Mutating an antibody Fv against a YopX domain protein

The target is a YopX protein domain-containing protein: MKTQSVWMSYDLGIKGDYPGLYKWLDTNEAKECGNSVTYFKYKFSSDVMTELINDLQENIEFKNGDRVYAIFKHKNNDGKISTVGKFIIGNRKASPWEGYAPIDEDILDQ

The starting Fv, with its heavy chain (HC) and light chain (LC) each numbered sequentially, is: VH: QVKLVQSGAEVKKPGASVKVSCKASGYKSNLLYLAWVRQAPGQGLEWIGEIYPKNEKTNYAQKFQGRATMTADTSTSTVYMELSSLRSEDTAVYYCAREQSRPRLEDVWGQGTTVTVSS VL: DIQMTQSPSSLSASVGDRVTITCQASQDIDYILNWYQQKPGKAPKLLIYYADNLESGVPSRFSGSGSGTDYTFTISSLQPEDIATYYCQQVFKLIYTFGGGTKVEIK

Computed backbone of the complex, before any changes:
């Protein structure tokens, strides 16, 4: 079993499965990192992203519009480690601050 | 179709320990959470605790904290529950049950393992 | 741990009678309570999940209701095959808890 540090934020609606989410977070020994943000070390066998997504979907009743964003380290085929952030449940919404700041073309956010 | 198959009946003396196994088999035999529930003769169901086999995280009911120990071997899809310092009131049928998470419930039950504690 | 007080501990009723069983939790469990049926010598069988959702294949004479700390299980018309012990189970917190059970008999 391998271990990966994961920072994860969640955005569930008013009727979201918070009991299921909180049980899952406690099971994975997650630490609170502010409003709807958490940190844990995730154990996996082969592919952290696939296993994490499947694990969440199997254990939490996600509704339409629910979102989960994960940040973790990724080792590419060259062995180089980078930090990746992406929505693993749901999709990015339009930013309410869109147009306030210049765009940085070197962003690796997905 | 998951099936849970438990180890055979046990007879123990007071003060001993017992270790019961629960093996998942069949299609989609991957374990999520697995619970242990016991039932003394003529008595109700009593939830002992649960294990998440992937990382062996456990939650025990207060009554069993310190006496129950659950472990897992994911390579064999098998979970174990050990109960120590046995007393006559631990005589019961011990069930394992797969805990579904969506919704949260015990969806598949083992056949039960009879543990008898007597002098 | 959340305490579940189930009543009555036993009851006897005639075929066709309406049967009502109650469970009271020591704190608000937000509907997250299941009902199981257990026949002698068998493992329990799920009937109702999350207070009022009927499990697939369960006859419609079984129903559940409630909120907060107070929950009710009803058999609208008792049948001979309903002789069993019934248990509630809260699954709201990390430590699950069964009620003490209600033995249902005919007559």
């Amino acid at each position: 079993m391998k271990t990966q540090s994961v920072w994860m934020s969640y955005d569930l609606g008013i009727k979201g499965d918070y009991p299921g989410l909180y049980k899952w977070l406690d099971t994975n020994e997650a630490k609170e990192c502010g409003n709807s943000v958490t940190y844990f070390k995730y154990k996996f066998s082969s592919d952290v992203m696939t296993e994490l997504i499947n694990d969440l979907q199997e254990n939490i009743e996600f509704k339409n519009g629910d979102r989960v964003y994960a940040i973790f380290k990724h080792k590419n085929n060259d062995g180089k480690i980078s930090t990746v952030g992406k929505f693993i449940i749901g999709n990015r919404k339009a930013s309410p601050w869109e147009g306030y700041a210049p765009i940085d073309e070197d962003i690796l956010d997905q | 179709q998951v099936k849970l198959v438990q180890s055979g009946a046990e007879v123990k003396k007071p003060g001993a320990s017992v270790k019961v196994s629960c093996k998942a088999s069949g299609y989609k035999s991957n374990l999520l959470y697995l619970a242990w529930v016991r039932q003394a003769p003529g008595q109700g169901l009593e939830w002992i605790g649960e294990i998440y086999p992937k990382n062996e995280k456990t939650n025990y009911a207060q009554k069993f904290q310190g006496r129950a120990t659950m472990t897992a071997d994911t390579s064999t899809s098998t979970v174990y529950m050990e109960l120590s310092s046995l007393r006559s009131e631990d005589t019961a049928v011990y069930y394992c049950a797969r805990e579904q998470s969506r919704p949260r419930l015990e969806d598949v039950w083992g056949q039960g393992t009879t543990v008898t504690v007597s002098s | 741990d959340i305490q579940m007080t189930q009543s009555p501990s036993s009851l006897s009723a005639s075929v066709g009678d309406r049967v009502t069983i109650t469970c009271q939790a020591s704190q608000d469990i937000d509907y997250i309570l299941n009902w199981y049926q257990q026949k002698p010598g068998k493992a329990p069988k799920l009937l109702i999940y999350y207070a009022d959702n009927l499990e697939s294949g369960v006859p419609s004479r079984f129903s559940g209701s409630g909120s907060g700390t107070d929950y009710t299980f009803t058999i609208s018309s008792l049948q001979p095959e309903d002789i069993a012990t019934y248990y509630c189970q809260q699954v709201f917190k990390l430590i699950y808890t069964f009620g003490g059970g209600t033995k249902v008999e005919i007559k």

All structures and outcomes here are computed from models of the interface, not measured.

The first candidate changes HC R to T at position 102. The arginine lies against target E58, N59, I60 and E61, hydrogen-bonds to the Q57 and I60 backbone, and forms a salt bridge with E61. According to the model, the mutation likely diminishes binding, so the starting Fv remains the working design. No reliable pose emerges, but threonine is probably too short to span these contacts.

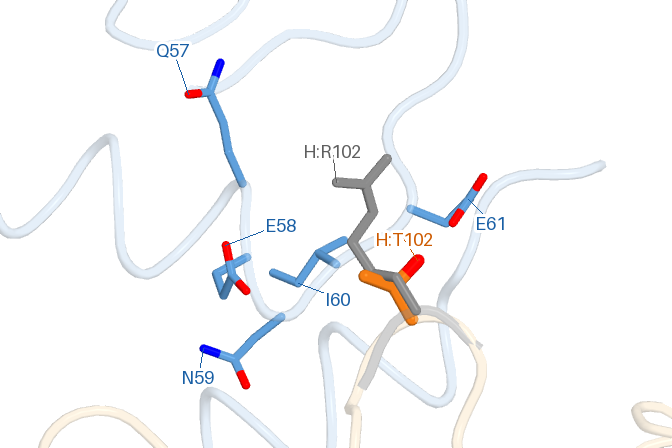
HC R to T at position 102 near target Q57 to E61, with the old side chain gray, the new one orange and the target blue. Throughout, dashed lines are the polar contacts of just the one model drawn; the discussion ignores those that don't recur across predictions.

The next candidate changes HC L to F at position 31, where leucine makes no steady target contact. In silico, affinity improves, and this becomes the working design. The phenylalanine rests against target N54, D55 and E58, and its backbone hydrogen-bonds to N59. The broad ring appears to cover helix surface that leucine leaves open.

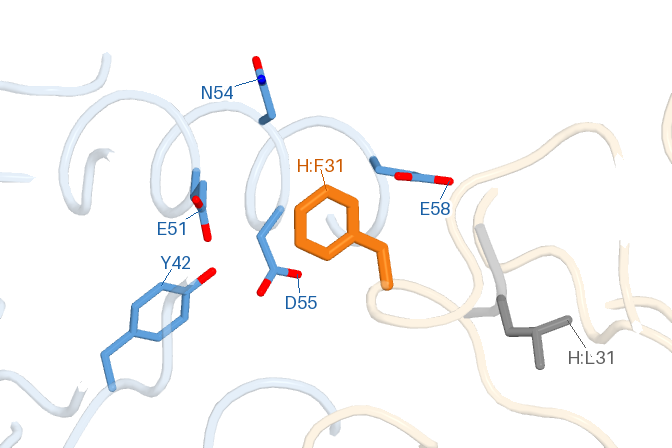
HC L to F at position 31, beside target N54, D55 and E58.

HC R to Y at position 102 replaces an arginine that now bonds to the target Q57 backbone and lies along E58 to E61. The computed outcome is strongly negative for binding. The variant cannot be placed with confidence; a rigid, neutral ring may follow this acidic stretch less well than a flexible cation.

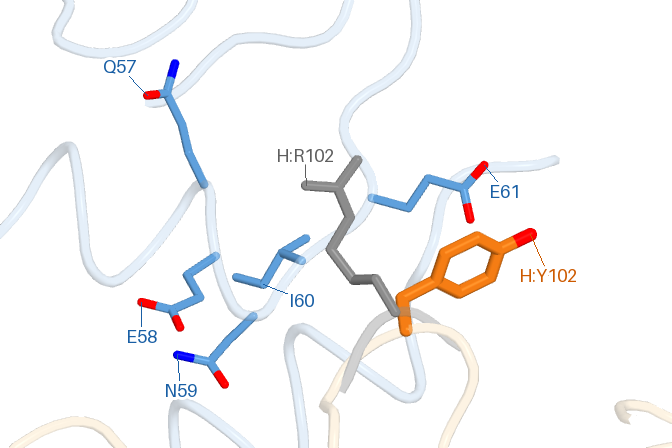
HC R to Y at position 102, overlaid near target Q57 to E61.

Another candidate changes the same arginine, with the same contacts: HC R to N at position 102. Predicted affinity falls below that of the working design. The pose is uncertain, but hydrogen-bonding ability alone seems a poor substitute for length and charge.

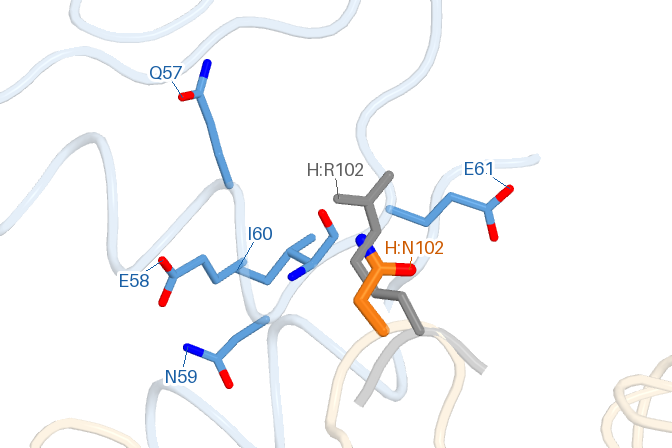
HC R to N at position 102, with target Q57 to E61.

Two HC mutations come together, F to R at position 31 and Y to L at position 52. HC F31 covers target N54, D55 and E58, while HC Y52 touches target T27 and hydrogen-bonds to D55. The model suggests that the pair greatly diminishes binding. No dependable pose results, and losing either ring could be responsible.

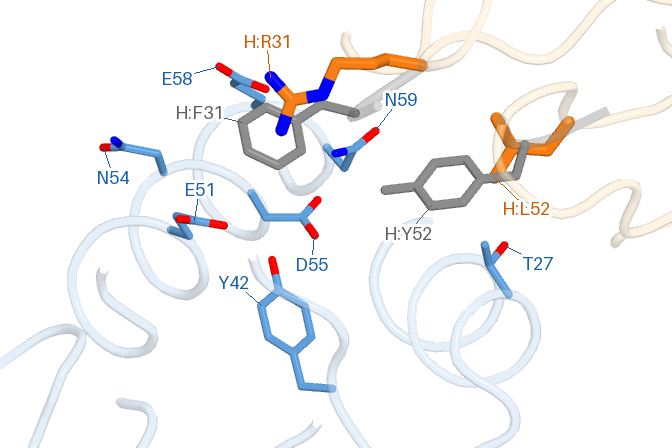
HC F to R at position 31 and Y to L at position 52, with target T27, D55 and E58.

HC K to Y at position 54 replaces a lysine that hydrogen-bonds to target Y42 and the K43 backbone and forms a salt bridge with D55. In silico, affinity is on par with the working design, which keeps its lysine. The tyrosine meets target M1 and F44 and hydrogen-bonds to E51, apparently an even trade.

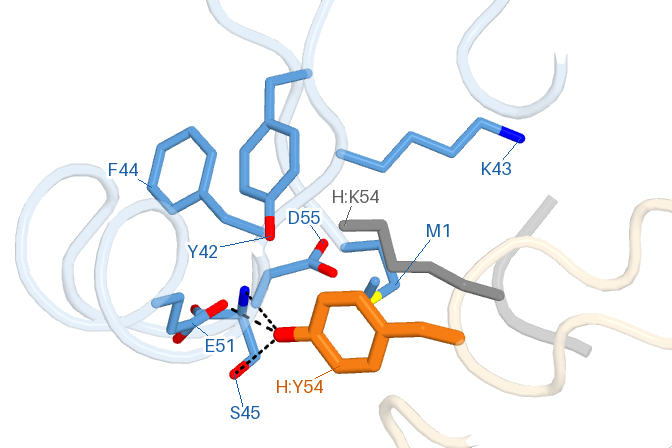
HC K to Y at position 54, among target M1, Y42, F44, E51 and D55.

HC N to Q at position 55 lengthens a side chain that hydrogen-bonds to the target T27 backbone. The computed effect on binding is strongly negative. No trustworthy pose is found. Since the amide is preserved, the likely problem is geometry: a backbone partner can hardly move to accommodate an extra methylene.

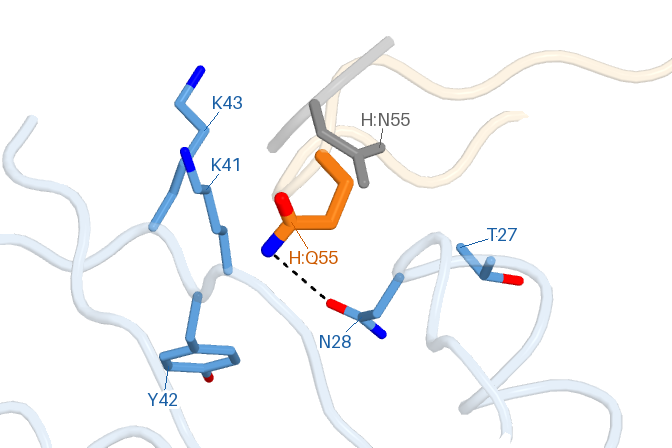
HC N to Q at position 55, near target T27 and N28.

The next candidate combines HC Y to N at position 33, K to F at position 54, S to L at position 101 and R to V at position 102. On the target, the tyrosine touches K23 and T27, the lysine Y42, K43 and D55, the serine N59, and the arginine Q57 to E61. Predicted affinity drops steeply. With no settled pose and several polar contacts removed at once, no single mutation can be blamed.

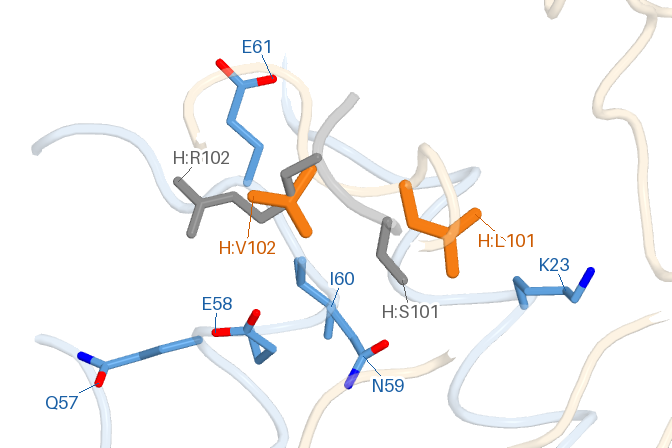
HC S to L at position 101 and R to V at position 102, with target K23 and Q57 to E61.

HC F to K at position 31 replaces the ring lying on target N54, D55 and E58. By the model's account, binding likely weakens a great deal. The lysine has no reliable placement, but the result suggests that this patch, although acidic, rewards broad packing over a complementary charge.

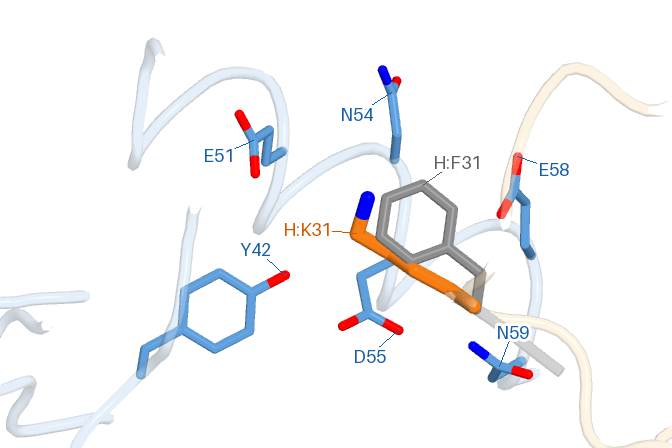
HC F to K at position 31, beside target E51, N54, D55 and E58.

HC Y to M at position 52 alters the residue that touches target T27 and bonds to D55. In silico, affinity declines relative to the working design. Methionine keeps the T27 contact but loses the hydrogen bond, which points to a role for the tyrosine hydroxyl.

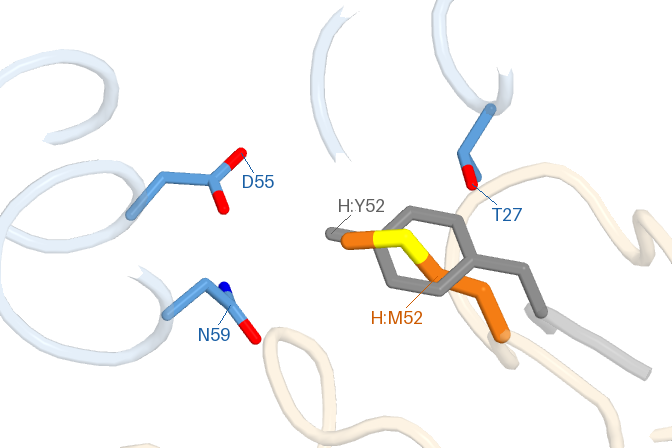
HC Y to M at position 52, with target T27, D55 and N59.

HC N to D at position 30 changes a residue with no lasting target contact. The computed outcome is negative for binding. The aspartate only grazes target M1, so contacts do not explain the loss, though an added negative charge may be unwelcome near an acidic surface.

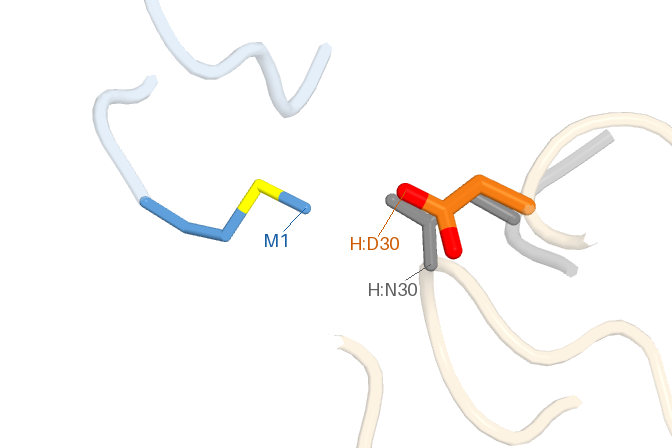
HC N to D at position 30, near target M1.

One candidate pairs HC R to K at position 102 with LC Y to I at position 96. The arginine runs along target Q57 to E61, and the tyrosine brushes K23. Predicted affinity is retained, and the working design stays unchanged. The lysine bonds to the target Q57 and I60 backbone and lies against I60 and E61, while the isoleucine makes no steady contact. Target K23 gains a salt bridge with HC E99 but also sits near the like charge of HC R104. A long cation seems sufficient at HC position 102, at least in this pairing.

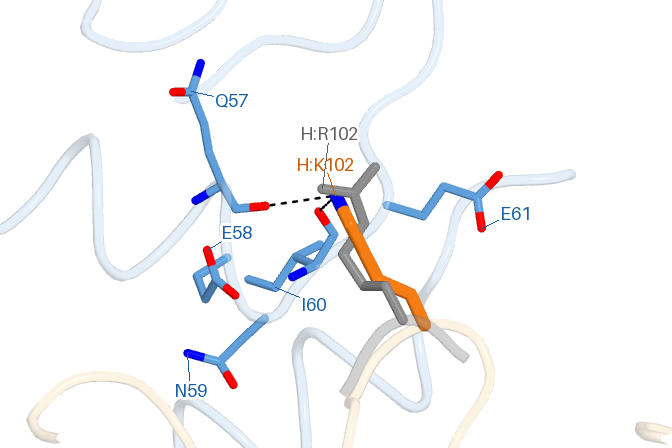
HC R to K at position 102, with target Q57 to E61.

Next come HC S to T at position 29, P to V at position 53 and K to H at position 54, with LC L to Y at position 94. The serine and proline have no steady target partners, the lysine engages target Y42, K43 and D55, and the leucine grazes K23. The model indicates that the set likely enhances binding, and it becomes the working design. HC H54 touches target M1 and keeps the K43 backbone bond, and LC Y94 rests on target D26. HC Y52 gains a bond to target N59 as HC F31 loses one, while HC L32 and R102 stop packing against target E58 and E61, respectively. The new rings may supply the gain, but neither is tested alone.

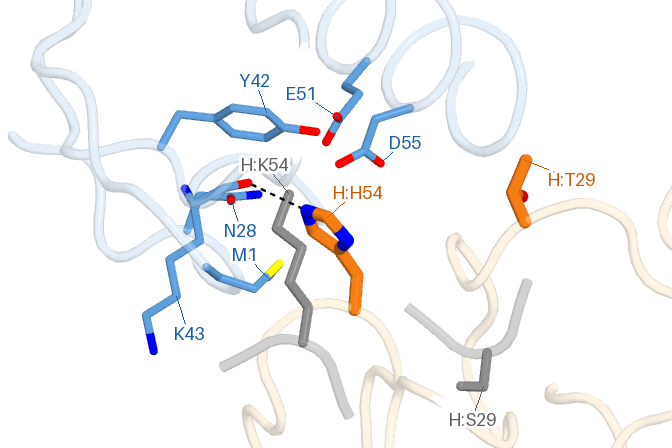
HC K to H at position 54 and S to T at position 29, with target M1, Y42, K43 and D55.

Another candidate joins HC S to L at position 101 and R to K at position 104 with LC Y to K at position 31 and K to S at position 93. HC S101 now touches target K23, and HC R104 bonds to the target Q57 and E58 backbone. LC Y31 has no steady contact, and LC K93 skims target K23. In silico, affinity improves, and all four mutations are carried forward. HC L101 lies against target K23, HC K104 bonds to the target Q57 backbone and touches E61, and neither new LC residue holds a contact. Leucine may better cover the aliphatic stem of target K23, although its contribution is not isolated.

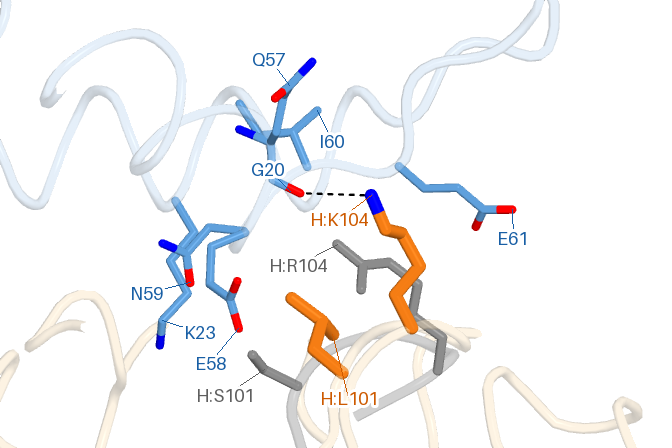
HC R to K at position 104 and S to L at position 101, with target K23, Q57, E58 and E61.

A further HC set comprises F to V at position 31, R to I at position 98, L to I at position 101 and R to Q at position 102. On the target, the phenylalanine covers E51, N54, D55 and E58, and the leucine touches K23. HC R98 forms a salt bridge with target E58, and HC R102 meets target D17, N59 and I60. The computed outcome is strongly negative for binding. No clear pose emerges; losing a ring and two positive charges together is a plausible cause.

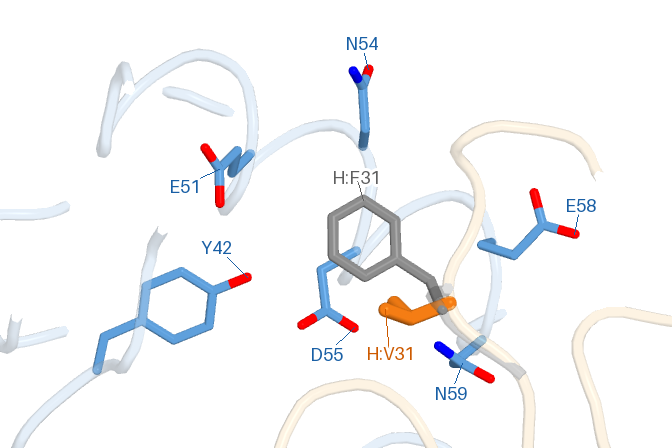
HC F to V at position 31, overlaid near target E51, N54, D55 and E58.

HC Y to H at position 33, K to Y at position 57 and R to T at position 98 accompany LC Y to R at position 50. HC Y33 contacts target K23 and T27, HC K57 and R98 form salt bridges with target D26 and E58, respectively, and LC Y50 brushes target D17 and P19. Predicted affinity falls far below that of the working design. The pose is unresolved, so the removal of two salt bridges is only one possible explanation.

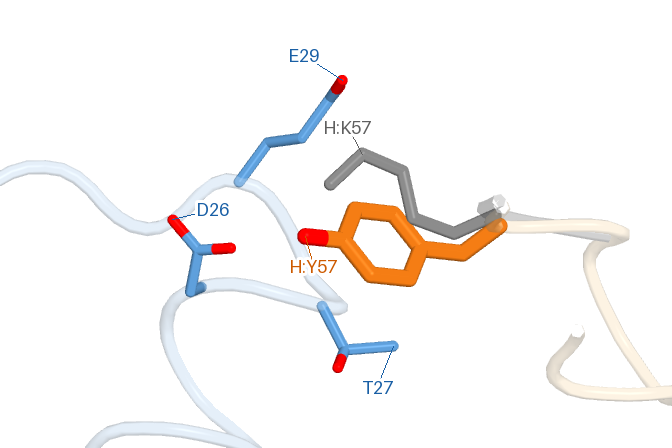
HC K to Y at position 57, overlaid near target D26, T27 and E29.

The next candidate changes HC L to Y at position 32 and L to N at position 105. The first leucine now has no steady contact, and the second grazes target E58. According to the model, the pair likely enhances binding, and both are kept. The tyrosine also lacks a steady contact, and the asparagine still only grazes E58. HC K57 loses its salt bridge with target D26, and HC R102 nears the like charge of target K63. These contacts do not explain the gain.

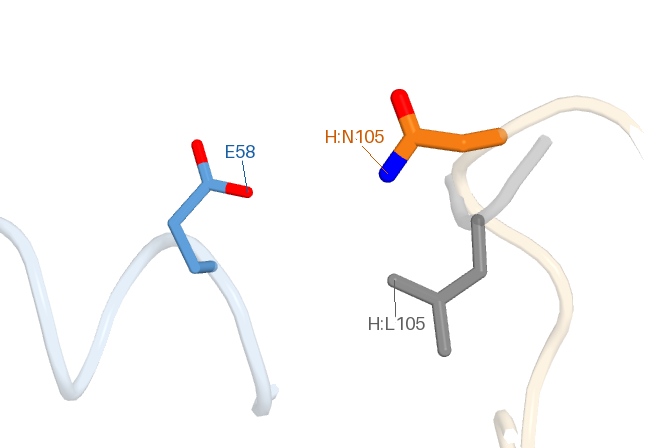
HC L to N at position 105, near target E58.

This candidate is the best overall, with predicted binding far better than that of the starting Fv: VH: QVKLVQSGAEVKKPGASVKVSCKASGYKTNFYYLAWVRQAPGQGLEWIGEIYVHNEKTNYAQKFQGRATMTADTSTSTVYMELSSLRSEDTAVYYCAREQLRPKNEDVWGQGTTVTVSS VL: DIQMTQSPSSLSASVGDRVTITCQASQDIDKILNWYQQKPGKAPKLLIYYADNLESGVPSRFSGSGSGTDYTFTISSLQPEDIATYYCQQVFSYIYTFGGGTKVEIK

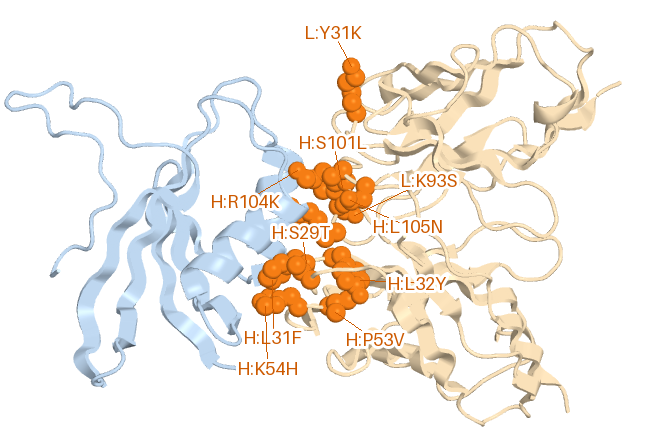
The final complex, with the target pale blue, the binder pale orange and mutated side chains as orange spheres.

Against this target, the predictions favor aromatic packing combined with well-placed hydrogen bonds. HC F31 covers the target helix from E51 to E58 and is the only improvement shown by a single mutation. HC Y52 offers a hydroxyl to target D55 and N59, and HC N55 a short amide to the T27 backbone. HC Y33, E50 and L101 and LC Y94 surround target K23 with packing and a salt bridge, although their separate contributions are untested.

Along target Q57 to E61, the predictions favor a long, flexible cation at HC position 102, with HC K104 alongside. HC position 54 is more permissive, accepting lysine, tyrosine or, among other mutations, histidine. The models disfavor lysine at HC position 31, acid at 30, loss of the tyrosine at 52, a longer amide at 55 and neutral replacements at 102.